# Mutational analysis of a nanobody designed against a DUF4280 protein

The target is a DUF4280 domain-containing protein from Bacteroidota.

Target sequence: MGVLIQPEDGGTFEYIKDGATMICDKGSAPCQIKATKKVLTHNGVYSCSTIDKNPIVNTIDFAVCSITQKPCKGCISLLEWVDFKKDVFIEGKNALIDKTFINCAMGGKVQFLNSGQ

Starting nanobody, numbered sequentially: QVQLQESGGGLVQAGGSLRLSCAASGRTSSLIVMGWFRQAPGKEREFVAAIALKYGIAKYVDSVKGRFTISRDNSKNTVYLEMNSLKPEDTAVYYCGASEGAFIGYRAIDRMDYWGQGTQVTVSS

Predicted structure:
Amino acid sequence: MGVLIQPEDGGTFEYIKDGATMICDKGSAPCQIKATKKVLTHNGVYSCSTIDKNPIVNTIDFAVCSITQKPCKGCISLLEWVDFKKDVFIEGKNALIDKTFINCAMGGKVQFLNSGQ
Amino acid sequence: QVQLQESGGGLVQAGGSLRLSCAASGRTSSLIVMGWFRQAPGKEREFVAAIALKYGIAKYVDSVKGRFTISRDNSKNTVYLEMNSLKPEDTAVYYCGASEGAFIGYRAIDRMDYWGQGTQVTVSS
């Protein structure tokens, strides 16, 4: 049965899934987030949550940063996601949605370009 | 504040082509995404195409893939929609939308911060 995405009432947003494209306004290339596989919440769909901010595990890398002129260090791990889905949890962590963002400690803003399908 | 002005609409026979333009003015440096949406009589406005201005990454609704191309000219704060192989079902008012957020998924219509007034495209058989 696998409903890939089941929005709540209102249906005006998309949950962020494995492979969603991220951009940083200070980066030079987008990247694709890799969801932690243990956070599967709907029949066969790997969904992203507020735990997914580790540059190595979640494959977050925006290439050269225009603030530092050096490769991205993944400094989003030091801060917290904003505007996540507050009433939906994936293994105790809130689900991410299309408007969810996180700031980098160096001053960039990281947002989703798409939801991963 | 940002203002969007569409142009390029008109009447065209099926199989023909049109190019729509949307020029942004005002505080355009905060814009991240621009897109095209359309509304046929009696229907809801629907997503057609959107483009991330910095990276040029575009997304299209399936019904226009291979026929429509969205592009941007950042030096003019303008996006274009090249519409080829037009069909009568493409008849609609085409609206330009712009956003200070990055999302171009199928719900991008719900994330647009600014809208133009629209330009009519009519495809006759």

All structures and binding changes are computed predictions for each variant, not measurements.

## Round 1: Y55F and A102G

Combining Y55F in CDR2 with A102G in CDR3 gives a predicted loss in affinity. Phenylalanine keeps contact with target I23, A29 and P30 but, lacking a hydroxyl, forfeits hydrogen bonds to the C24 and G27 backbone. Glycine removes the methyl group resting against target I23 and Q111. Either change could be responsible.

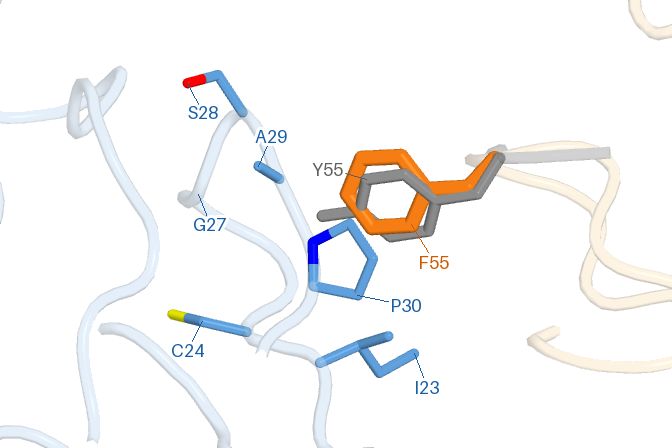
Y55F, with the old side chain gray, the new one orange, and target residues including I23, C24, G27 and P30 blue. Only one of the repeated predictions is pictured each time, with dashes for its possible hydrogen bonds; the text follows the consensus of the predictions, so the two can differ.

## Round 2: G105Q

G105Q in CDR3 is expected to reduce affinity. Where glycine made little contact, glutamine reaches target N114 and hydrogen-bonds to S115. However, binder Y106 loses its backbone hydrogen bond to target E14, suggesting a costly loop adjustment.

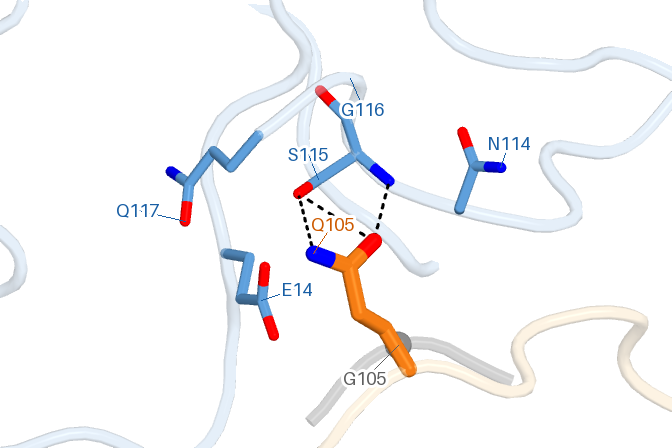
G105Q beside target E14, N114 and S115.

## Round 3: I32Y, G101L and I104V

With I32Y in CDR1 and G101L and I104V in CDR3, the nanobody is a poorer predicted binder. Y32 stays peripheral, while L101 gains contact with target K99. V104 retains the backbone hydrogen bond to target L113 but loses isoleucine's nonpolar contact with it. No single cause can be assigned.

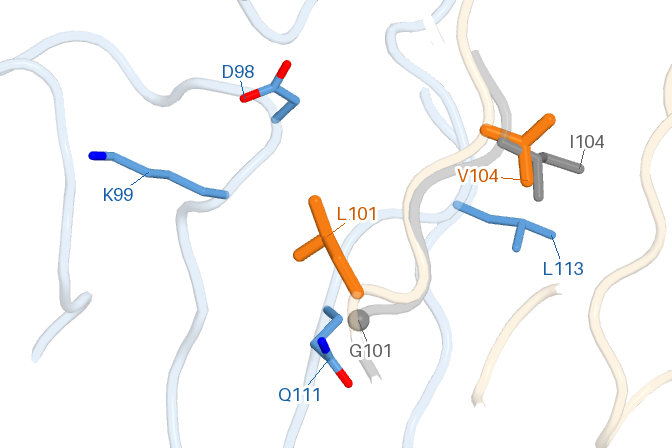
I104V and G101L with target K99, Q111 and L113.

## Round 4: G101Y and R107N

A predicted loss follows the CDR3 mutations G101Y and R107N. Y101 only grazes the target. N107 stays against target T12, F13 and E14 and forms hydrogen bonds to T12 and D98. These may not offset the loss of binder K54's bond to target D25 and binder Y106's packing against target E14.

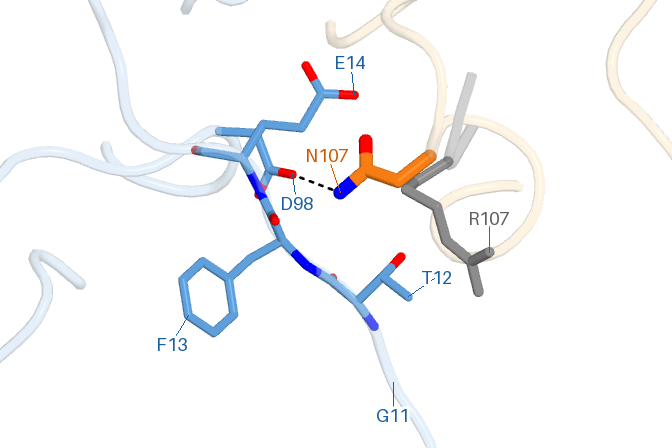
R107N near target T12, F13, E14 and D98.

## Round 5: Y55F, S99N and F103Y

Together, Y55F and the CDR3 mutations S99N and F103Y are expected to reduce affinity sharply. The variant cannot be placed reliably on the target, so its contacts are unknown. The hydrogen-bonding hydroxyl of binder Y55 is again absent, but the other mutations may contribute, even though S99 had no stable target contact.

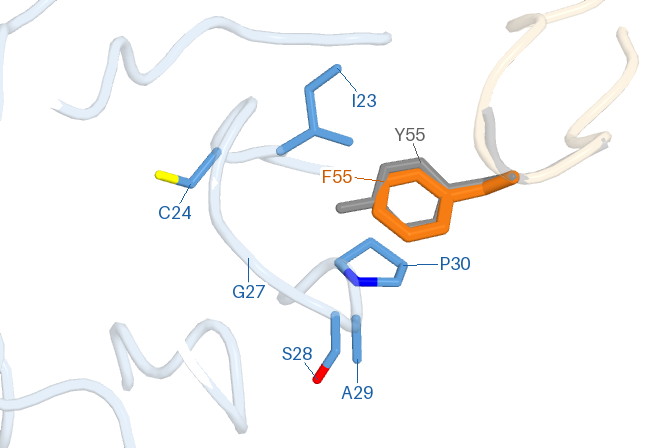
Y55F with target I23, C24, G27 and P30.

## Round 6: A52L

A52L in CDR2 produces a large predicted loss. Alanine lies just within reach of target L113, whereas the leucine variant yields no dependable complex. The site probably lacks room for a branched side chain. The starting design remains the current lead.

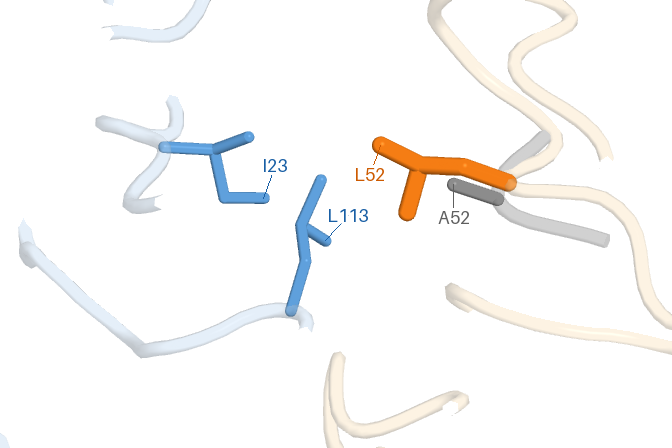
A52L with target I23 and L113.

## Round 7: Y55W and F103Y

Pairing Y55W with F103Y gives a better predicted binder, which becomes the current lead. Tryptophan covers the nonpolar target patch of I23, A29 and P30, although tyrosine's hydrogen bonds are absent in this model. Y103 keeps contact with target D98, L113 and N114, adding a hydrogen bond to E14 and backbone pairing with F112. Either the broader ring or the new polar contacts could explain the gain.

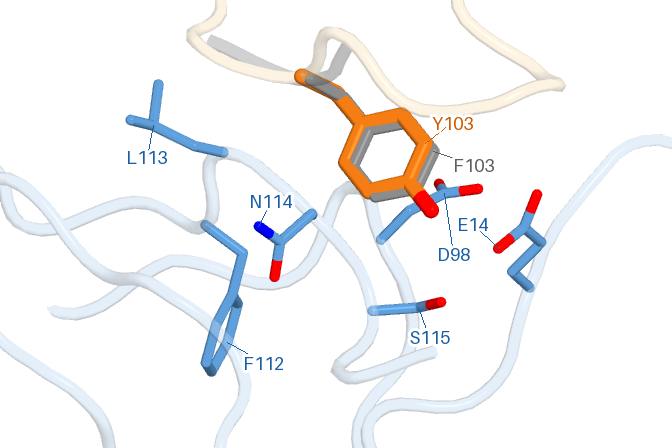
F103Y among target E14, D98, F112, L113 and N114.

## Round 8: R111A

The CDR3 mutation R111A is expected to reduce affinity. It removes a salt bridge to target D98 and a hydrogen bond to the T12 backbone, both beyond alanine's reach. Binder R107 takes over these interactions but releases target G11, so the compensation appears incomplete.

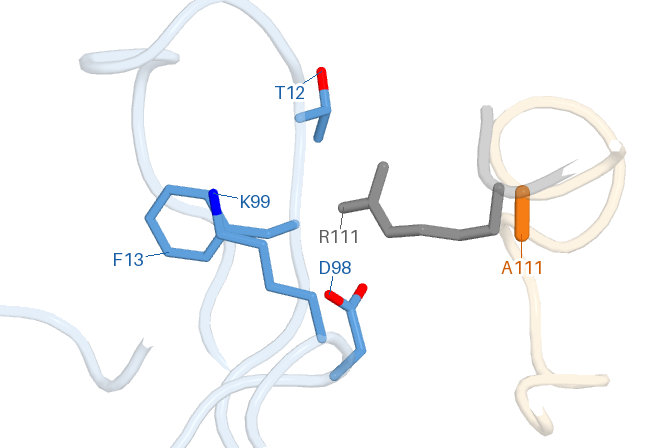
R111A opposite target T12, D98 and K99.

## Round 9: R107Y

R107Y brings a predicted gain and is carried forward. Tyrosine gives up arginine's salt bridge to target D9 while keeping the hydrogen bond to the G11 backbone and contact with T12, F13 and E14. A rigid ring may suit this loop better than a flexible chain, though the contacts alone do not explain the gain.

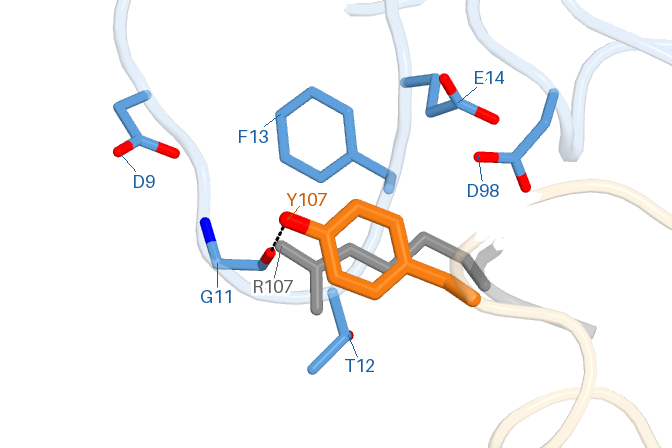
R107Y alongside target D9, G11, T12, F13 and E14.

## Round 10: Y103F and Y106E

Introducing Y103F and Y106E in CDR3 makes a poorer predicted binder. F103 touches more of the target but loses the hydrogen bond to target E14, and E106 places a negative charge near that same glutamate. Both changes plausibly work against binding.

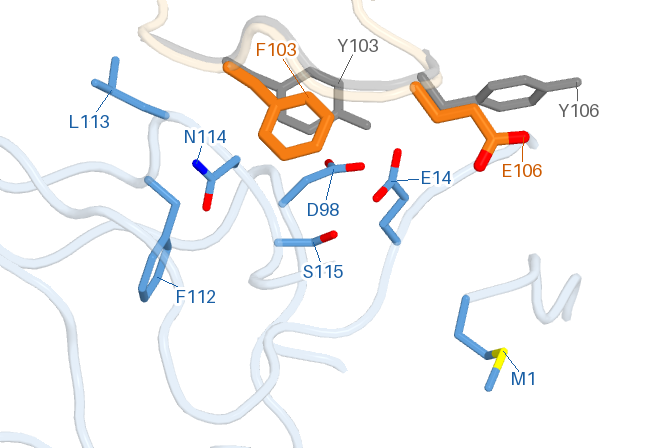
Y103F and Y106E near target E14, D98 and L113.

## Round 11: G101Q, Y106P and D113E

The CDR3 mutations G101Q, Y106P and D113E are expected to enhance affinity, and all enter the current lead. P106 rests against target E14 in place of tyrosine's backbone hydrogen bond, while binder Q101 and E113 make little or no target contact. Nearby, the backbones of binder E100 and A102 gain hydrogen bonds to target Q111. The benefit may lie in loop shape, which proline could restrain, but no mutation is tested separately.

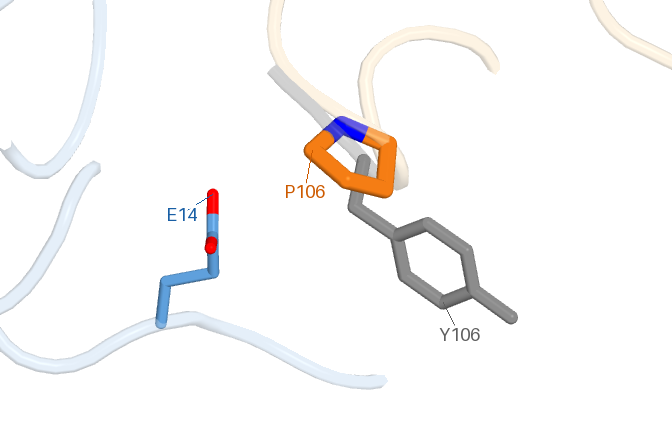
Y106P next to target E14.

## Round 12: A102W and Y107W

A large predicted loss accompanies A102W with Y107W. Both tryptophans extend their contacts, W102 to target C24 and D25 and W107 to target L4. Yet the backbone bond from binder residue 102 to target Q111 disappears, as do the bonds from binder K54 and W55 to the target loop spanning D25 to G27. Added bulk may displace CDR2.

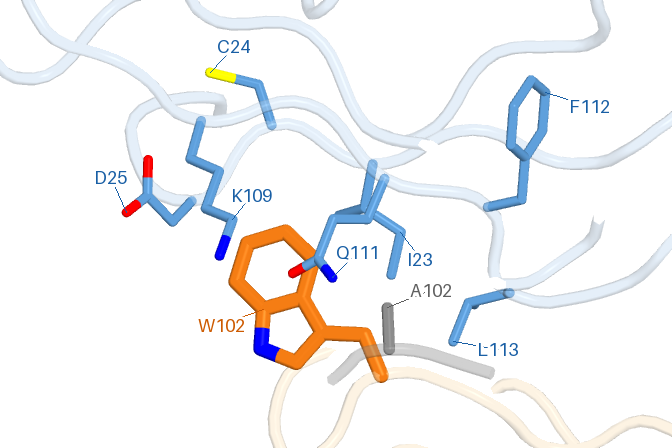
A102W beside target I23, C24, D25 and Q111.

## Round 13: A102F

A102F alone is expected to reduce affinity greatly. Like alanine, phenylalanine contacts target I23 and Q111, but the same hydrogen bonds vanish as in round 12. An aromatic ring here thus appears sufficient to unseat the neighbouring CDR2 contacts.

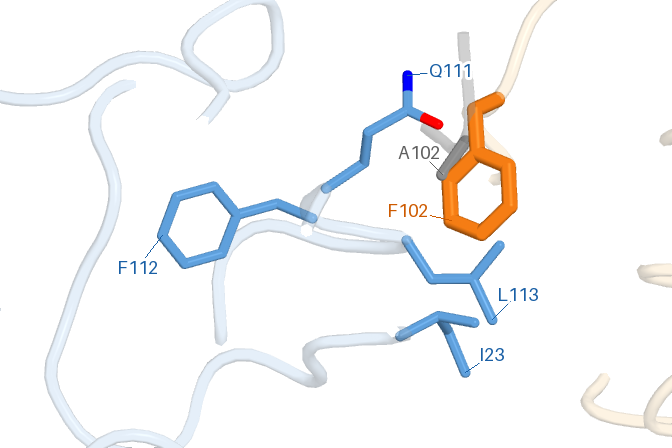
A102F near target I23, Q111, F112 and L113.

## Round 14: W55S

The W55S variant is a much poorer predicted binder. In the current lead, tryptophan covers target I23, C24, A29 and P30 and hydrogen-bonds to the G27 backbone, whereas serine makes no lasting contact. Binder A102 and Y103 also lose backbone bonds to target Q111 and F112, suggesting that the ring helps seat CDR3.

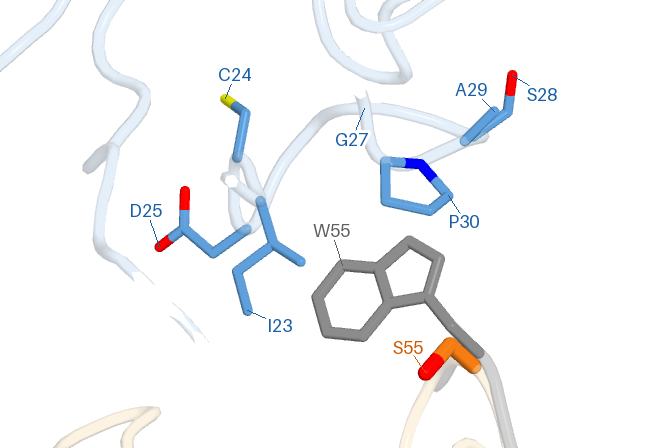
W55S with target I23, C24, G27, A29 and P30.

## Round 15: Y103L, I104M and D110T

Y103L, I104M and D110T, all in CDR3, give a predicted loss. L103 keeps contact with target D98 but loses the hydrogen bonds to E14 and F112. M104 retains its backbone pairing with target L113 and adds side-chain contact, while T110 stays marginal. The contacts point toward position 103 without proving it responsible.

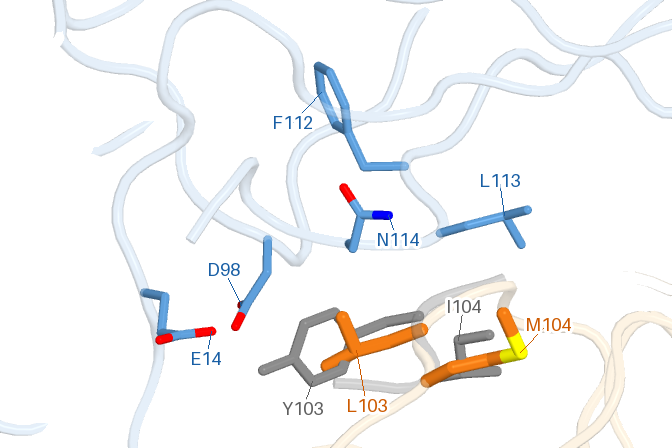
Y103L and I104M among target E14, D98, F112 and L113.

## Round 16: W55Q and R111F

Combining W55Q and R111F is expected to reduce affinity severely. No reliable binding arrangement emerges. The mutations remove both the ring covering target I23, A29 and P30 and the charge paired with target D98, consistent with the separate losses at these positions in rounds 8 and 14.

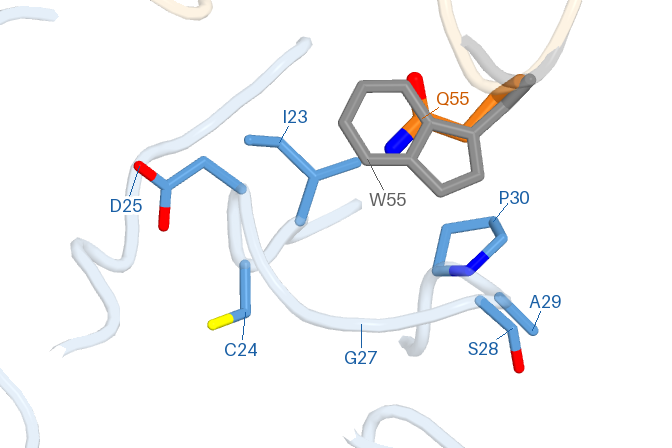
W55Q, superimposed on the earlier design's pose, with target I23, G27, A29 and P30.

## Final design and target preferences

The best design comes from round 11 and carries Y55W, G101Q, F103Y, Y106P, R107Y and D113E. It is a far better predicted binder than the start, with a confidently modelled interface.

Final sequence: QVQLQESGGGLVQAGGSLRLSCAASGRTSSLIVMGWFRQAPGKEREFVAAIALKWGIAKYVDSVKGRFTISRDNSKNTVYLEMNSLKPEDTAVYYCGASEQAYIGPYAIDRMEYWGQGTQVTVSS

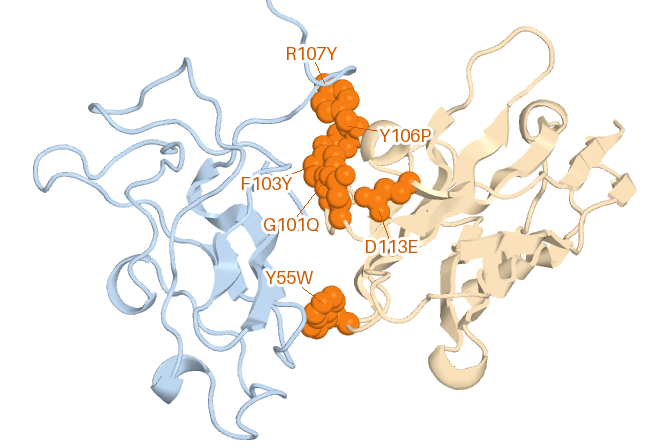
The final complex, with the target pale blue, the binder pale orange and side chains that differ from the start as orange spheres.

In CDR2, the predictions favor a large aromatic residue with a hydrogen-bond donor at position 55, over target I23, A29 and P30, with binder K54 bonding to the target backbone at D25 and G27. In CDR3, they favor tyrosine at 107 against target T12 to E14 and arginine at 111 opposite target D98. Tyrosine at 103 and proline at 106 also appear to suit target E14, though both are tested only in combinations.

The predictions further favor keeping the backbone of binder residues 100 and 102 to 104 bonded to target Q111 to L113, with small alanines at binder positions 52 and 102. They argue against bulk at those two sites, against truncating binder W55 or R111 and, less certainly, against negative charge near target E14.